Minibinder variants against a Pseudovibrio LTXXQ motif family protein

Target, LTXXQ motif family protein: MRLLFGIFFIIFSLNLANAEEPTKEALLEELFQLTDSTEEAILARSGEGFRTQIEASFKARNVKLADEHLQAIEEIFISEFKKELPELMREIRTLSLETYTIEELQKALELLRTPEGRRFQKKQEMLIQKLVTISVKSGMRAGKRAQPAMAAYMKAHASPK

Starting binder: MSKKIEKLIKEFLEELKESDDEESELAFILLELIFNAFGSGFSGSDKAVERILRRFLRFFRRFRR

Structure prediction before any mutation:
């Protein structure tokens, strides 16, 4: 019995020592979990963001569509984004592994394992979403300014007949 | 911009020839949604943009009917 406990302790200690140094991939996976950057989480946030953009675009132009049409437009974007997402995630993982050192990931995780760090990261996410909204509004203003020229172009090229 | 995307935009413009004011606003919104996705850096690929544009054109044609 004592010899058996001794062997088990050595084996357990060796396994613990081997797991003491997390791989870069394991650190990156924890980072994605703590920042809600998994494929499922990104898809959910993108769907909400796109729905908001669609509703804002229609409201800005005073165009009313039935919910079934709004859903059809949203589904088109979400279904096509969902097709791109696995490759996008592979590219993000590859780029992240190329960009960060193990030490940088460990330091980032020290912060993100704290409530203060997660609050900061949430604020970063909200800021990015607001910047997206600002970019959409800028695009809508540019489109609105271009609309007379586009209308004139379309009339000139519609048909002489 | 790819030749396929350019062709689809031209097809959208052809649909506008027979569109009323409300239909034209919808077409413009659909094109703006695609442009904003590209311009904001949220676009996946040119293939994804082409597929979205093709499906938007198909939706627009059905909406007009």
């Amino acid at each position: 019995m004592r010899l058996l406990f001794g062997i088990f302790f050595i084996i357990f200690s060796l396994n613990l020592a081997n797991a003491e140094e997390p791989t870069k991939e394991a650190l990156l996976e924890e980072l994605f979990q703590l920042t809600d950057s998994t494929e499922e989480a990104i898809l959910a946030r993108s769907g909400e963001g796109f729905r908001t953009q669609i509703e804002a675009s229609f409201k800005a132009r005073n165009v009313k569509l039935a919910d079934e049409h709004l859903q059809a437009i949203e589904e088109i974007f979400i279904s096509e984004f969902k097709k791109e997402l696995p490759e996008l995630m592979r590219e993000i993982r590859t780029l992240s592994l190329e960009t960060y050192t193990i030490e940088e990931l460990q330091k980032a995780l020290e912060l993100l394992r704290t409530p203060e760090g997660r609050r900061f990261q949430k604020k970063q996410e909200m800021l990015i979403q607001k910047l997206v909204t600002i970019s959409v509004k800028s695009g809508m203003r540019a489109g609105k300014r271009a609309q007379p020229a586009m209308a004139a172009y379309m009339k000139a090229h519609a048909s002489p007949k | 911009m790819s030749k396929k995307i350019e062709k689809l935009i031209k097809e959208f413009l052809e649909e506008l020839k027979e569109s009323d004011d409300e239909e034209s606003e919808l077409a413009f919104i659909l094109l703006e949604l695609i442009f904003n996705a590209f311009g904001s850096g949220f676009s996946g690929s040119d293939k994804a943009v082409e597929r979205i544009l093709r499906r938007f054109l198909r939706f627009f044609r059905r909406f007009r009917r």

All structures and outcomes here are computed predictions, judged at the binding interface, and none is measured.

Variant 1. Predicted affinity for the E25→L variant goes down. In the starting binder, E25 on helix 2 forms a salt bridge with target R61 and lies against target V63. Leucine offers a nonpolar surface but cannot pair with arginine, which probably accounts for the drop, although the variant cannot be placed reliably on the target. The starting design remains the reference.

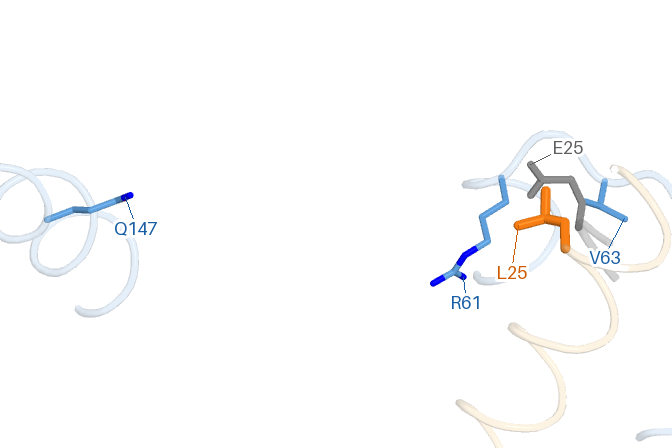
Binder edit E25→L, with the old side chain in gray, the new one in orange and target R61, V63 and Q147 in blue. In every panel, a dashed line is a polar contact in that particular model; the text counts only contacts that most of the models share.

Variant 2. Introducing L30→M into the binder lowers its predicted affinity for the target. L30, on helix 2, rests against target I73, whereas methionine only grazes it, and binder L26 also loses contact with target F58. Branched leucine seems to fit this hydrophobic spot better than a longer, more flexible chain. The edit is dropped.

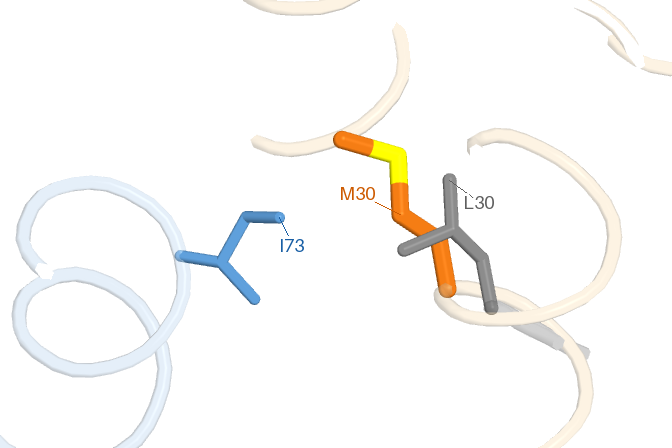
Binder edit L30→M beside target I73.

Variant 3. With G41→Y in the binder, modelled affinity for the target rises. Glycine at this helix 2 position makes no lasting contact, while tyrosine reaches target S46, F50 and F81. Binder F42 also gains target E80, though binder F28 loses target R61. The likely benefit is a large ring covering aromatic surface that glycine cannot reach. This variant becomes the reference.

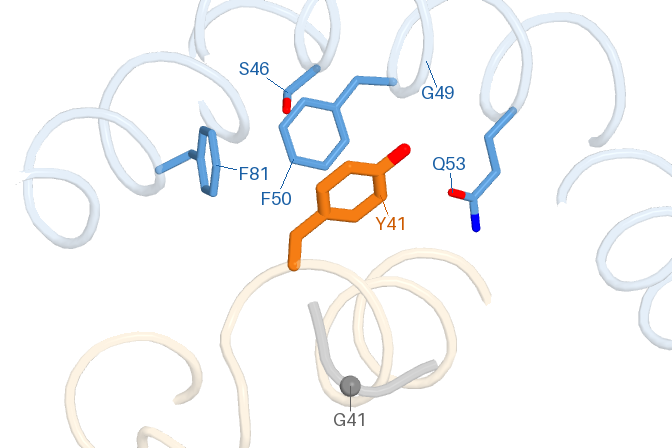
G41→Y near target S46, F50 and F81, with the old binder laid onto the new pose.

Variant 4. Following K10→R and S43→P, computed affinity is maintained at about the level of the reference. Binder position 10 is on helix 1 and position 43 is in a loop. Neither touches the target consistently before or after the edits, which fits the lack of effect. Neither edit is kept.

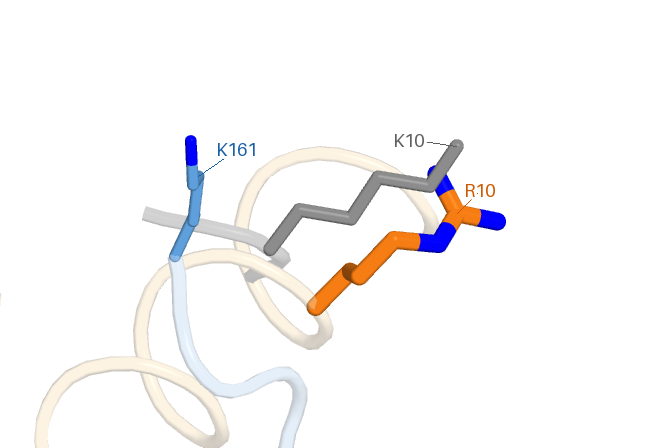
Binder edit K10→R, shown with target K161.

Variant 5. Introduced into the reference, K17→W and A48→N produce a large loss in predicted binding. K17 on binder helix 1 lies against target A158, and A48 on helix 3 against target E84. The variant has no dependable bound arrangement, so its contacts are unknown. Either bulkier side chain might crowd its site, but their effects cannot be separated. Both are discarded.

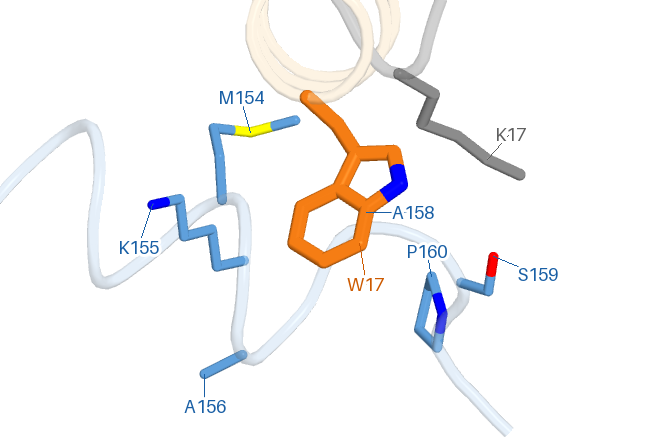
Binder edit K17→W near target M154, K155, A158 and S159.

Variant 6. If E22→K is built into the binder, the target is expected to find it a tighter partner. E22, early in helix 2, only brushes target K64, while lysine donates a hydrogen bond to that residue's backbone. Binder I34 also gains contact with target F77. The backbone bond plausibly explains how a positive side chain can help beside another lysine. This variant becomes the reference.

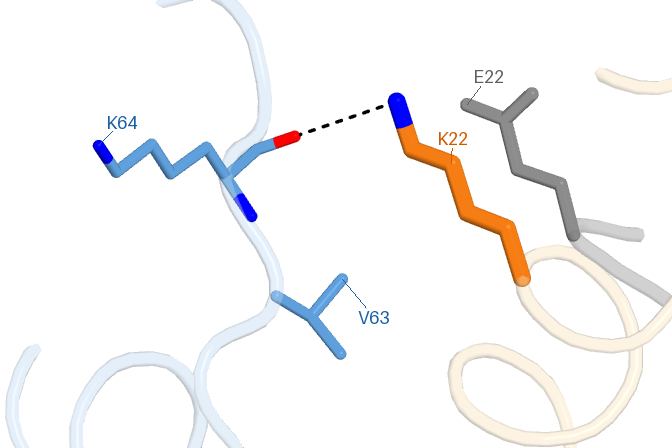
Binder edit E22→K beside target V63 and K64.

Variant 7. Predicted affinity for the variant with I29→V and N36→I goes down. On binder helix 2, V29 keeps target F58 and R61 but trades V63 for S57. N36 scarcely reaches target G139, whereas I36 sits against target Q53 and V136. Binder F28 regains target R61, but binder I34 loses target F77 and binder F38 loses target F50 and Q53. I36 may displace that neighbouring packing, though neither edit is isolated here. The reference stands.

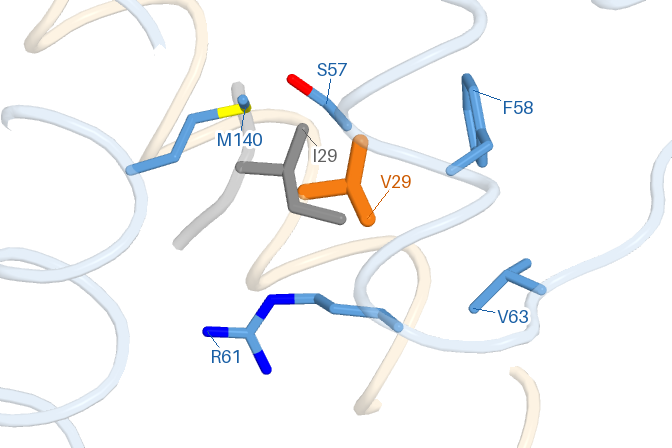
Binder edit I29→V among target S57, F58, R61 and V63.

Variant 8. Introducing F28→E and I29→V into the binder sharply lowers its modelled affinity. F28, on helix 2, lies against target Q147 and M150, while glutamate forms a salt bridge with target R61 instead. V29 again exchanges target V63 for S57. The binder shifts: its A37 gains target F77, but its L13, I34 and F38 lose target M154, F77 and F50, respectively. The new charge pair apparently cannot make up for the lost hydrophobic packing. Neither edit is kept.

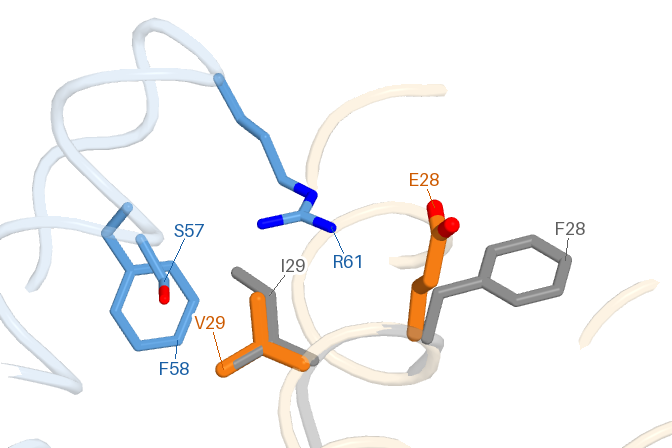
F28→E and I29→V near target S57, F58 and R61, with the old binder laid onto the new pose.

Variant 9. When R51→L goes into the binder, predicted affinity falls steeply. R51, on helix 3, lies along target E80 and forms salt bridges with both E80 and E84, despite the nearby positive charge of target K83. The variant's placement is too uncertain to read contacts from, but leucine cannot pair with either glutamate, which is the probable cause. R51 stays.

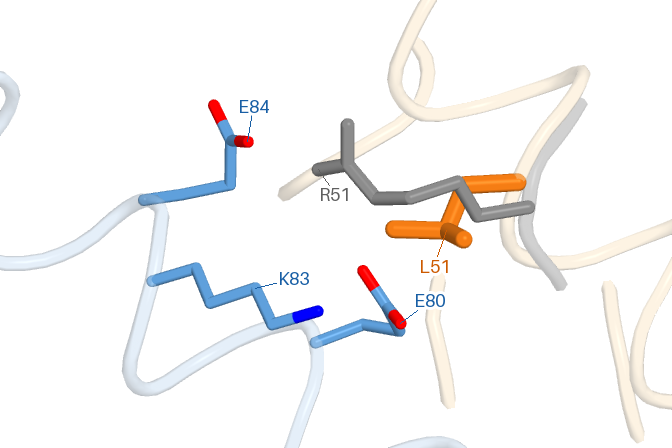
R51→L near target E80, K83 and E84, with the variant laid onto the earlier design's pose.

Variant 10. Computed affinity following L26→V and I29→V remains close to that of the reference. Both helix 2 side chains become smaller but stay hydrophobic. V26 still meets target F58, and V29 meets target S57, F58 and R61 while giving up V63. The patch around F58 appears to tolerate shorter branched side chains. The reference is unchanged.

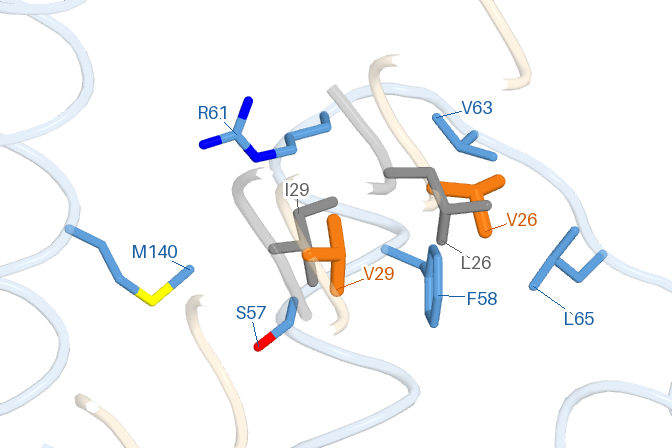
Binder edits L26→V and I29→V around target S57, F58, R61, V63 and L65.

Variant 11. Placed in the reference, I29→F and F38→A produce a large loss in modelled binding. On binder helix 2, F29 contacts target S57, F58 and R61 but no longer V63. F38 covers target F50, Q53, I54 and F77, and alanine holds none of them. Binder E25, L26 and I34 also lose packing, while L33 and A37 gain some and R55 pairs with target E75. Crowding at position 29, a cavity at 38, or both could be responsible. Both edits are dropped.

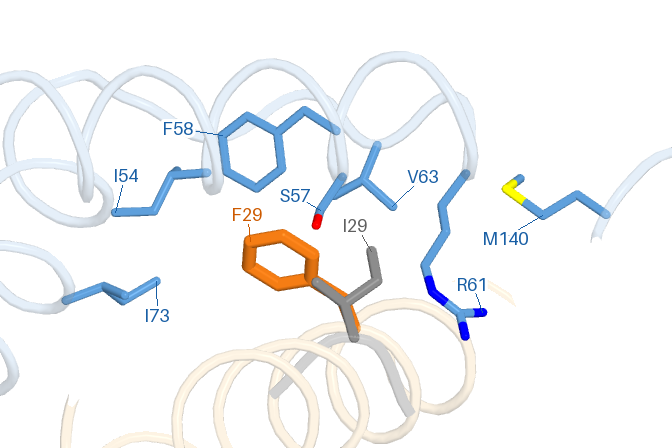
Binder edit I29→F among target I54, S57, F58, R61 and V63.

Variant 12. With L26→T and F56→L, the binder is predicted to be a tighter partner for the target. T26 on helix 2 keeps the contact with target F58. L56 on helix 3 keeps target I76 and F77 but gives up I73. Binder I29 gains target S57, and binder I52 loses target I76. Smaller side chains may let the helices settle better, but the contacts do not clearly explain the gain, and neither edit can be credited alone. Both enter the reference.

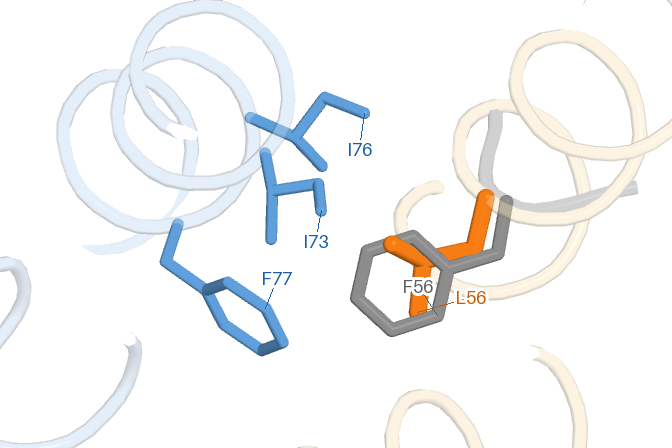
Binder edit F56→L beside target I73, I76 and F77.

Variant 13. Predicted affinity for the I29→V variant stays about the same. Valine retains target S57, F58 and R61 and loses V63. Binder F28 gains target M154, and binder S45 forms a hydrogen bond to target E84. Since this edit is tolerated alone, the losses in variants 7 and 8 more likely stem from the accompanying edits or the combinations, though the reference has since changed. I29 is retained.

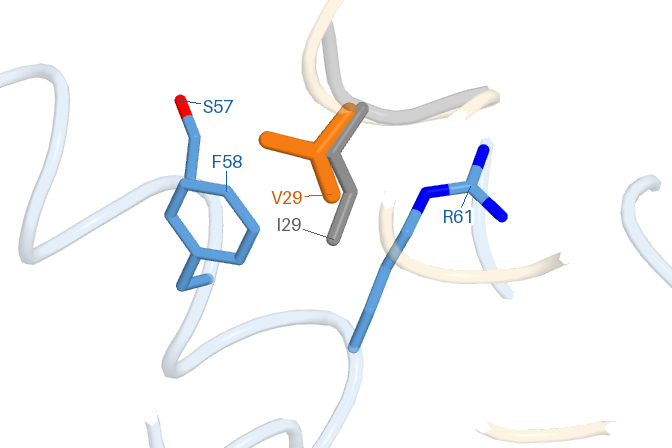
I29→V near target S57, F58 and R61, with the old binder laid onto the new pose.

Variant 14. Introducing I52→F into the binder lowers its computed affinity. I52, on helix 3, touches target F77 and E80, while phenylalanine leaves E80 and spreads over F50, I76 and F77. Binder L33 moves from target F77 to F50 and Q53, and binder Y41 picks up F77 as binder I34 loses it. Binder I29 also loses target V63. The larger ring seems to compete with helix 2 for the same hydrophobic surface. The edit is dropped.

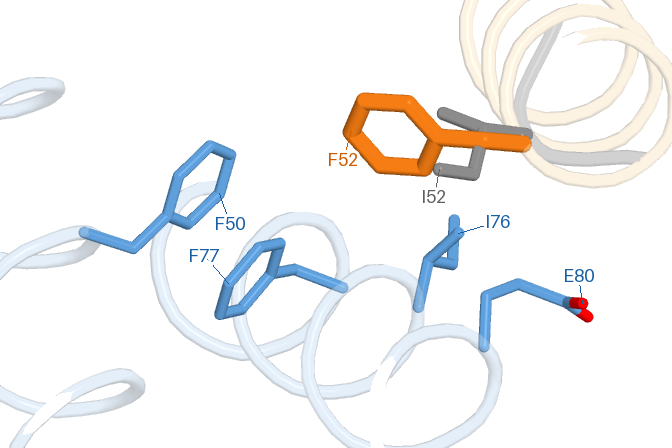
I52→F near target F50, I76, F77 and E80, with the old binder laid onto the new pose.

Variant 15. When F28→E goes into the binder, predicted affinity holds roughly steady. In this reference F28 only skims target R61, and glutamate forms a salt bridge with it. Unlike in variant 8, the ring has little packing to lose. The bridge may add little because binder E25 and E32 already pair with that arginine. The reference keeps F28.

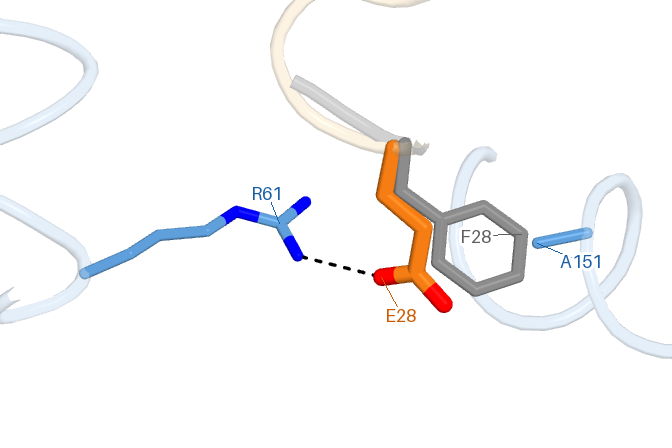
F28→E near target R61 and A151, with the old binder laid onto the new pose.

Variant 16. Following F38→M, modelled affinity is maintained near that of the reference. Methionine keeps none of the ring's steady contacts with target F50, Q53, I54 and F77, and binder A37 loses target Q53. Meanwhile, binder K17 gains target A158 and a hydrogen bond to the backbone of target S159, and binder E25 bonds to target Q147. These gains may compensate, and the loss of F38's contacts need not by itself explain variant 11. The edit is not kept.

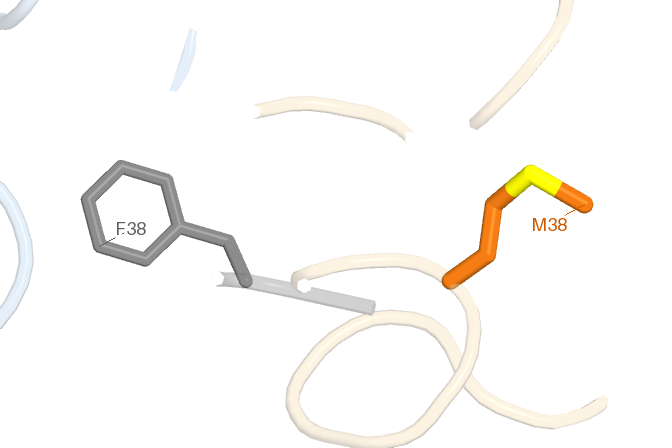
F38→M with the old binder laid onto the new pose and no target residue near enough to draw.

The best design overall is variant 12, which carries E22→K, L26→T, G41→Y and F56→L. It is predicted to bind far better than the starting design, and its interface is modelled with confidence.

Final binder: MSKKIEKLIKEFLEELKESDDKESETAFILLELIFNAFGSYFSGSDKAVERILRRLLRFFRRFRR

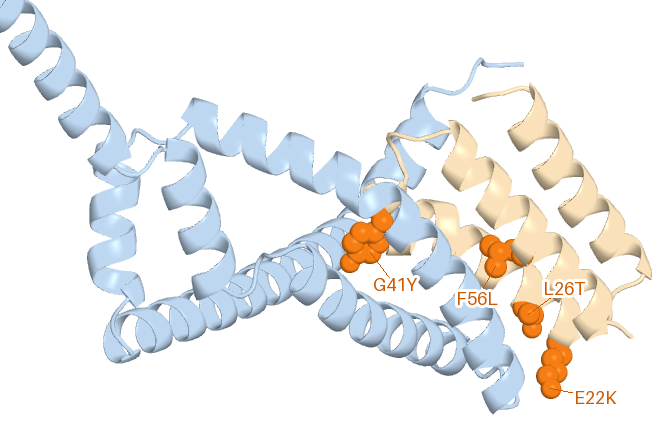
The whole final complex, with the target in pale blue, the binder in pale orange and the side chains that differ from the start as orange spheres.

The predictions favor a binder whose helices 2 and 3 cover the target's hydrophobic face. An aromatic side chain at binder position 41 reaches target F50 and F81, while binder L33, I34, F38, F42, I52 and L56 surround target F77. Branched aliphatic residues suit positions 30 and 52. Near target F58, isoleucine or valine serves at 29 and a small side chain is acceptable at 26. Position 38 accepts methionine as well as phenylalanine. Binder F59 and F63 extend the interface toward target H69, but their preferences are untested.

Around that core, the predictions favor arginine at binder position 51 facing target E80 and E84, glutamate at 25 facing target R61, and lysine at 22 reaching the backbone of target K64. They weigh against replacing the charges at 25 or 51 with leucine, and against methionine at 30 or phenylalanine at 52. The pairs K17→W with A48→N, I29→V with N36→I, F28→E with I29→V, and I29→F with F38→A are also disfavored, the last three making new contacts while losing hydrophobic packing already in place.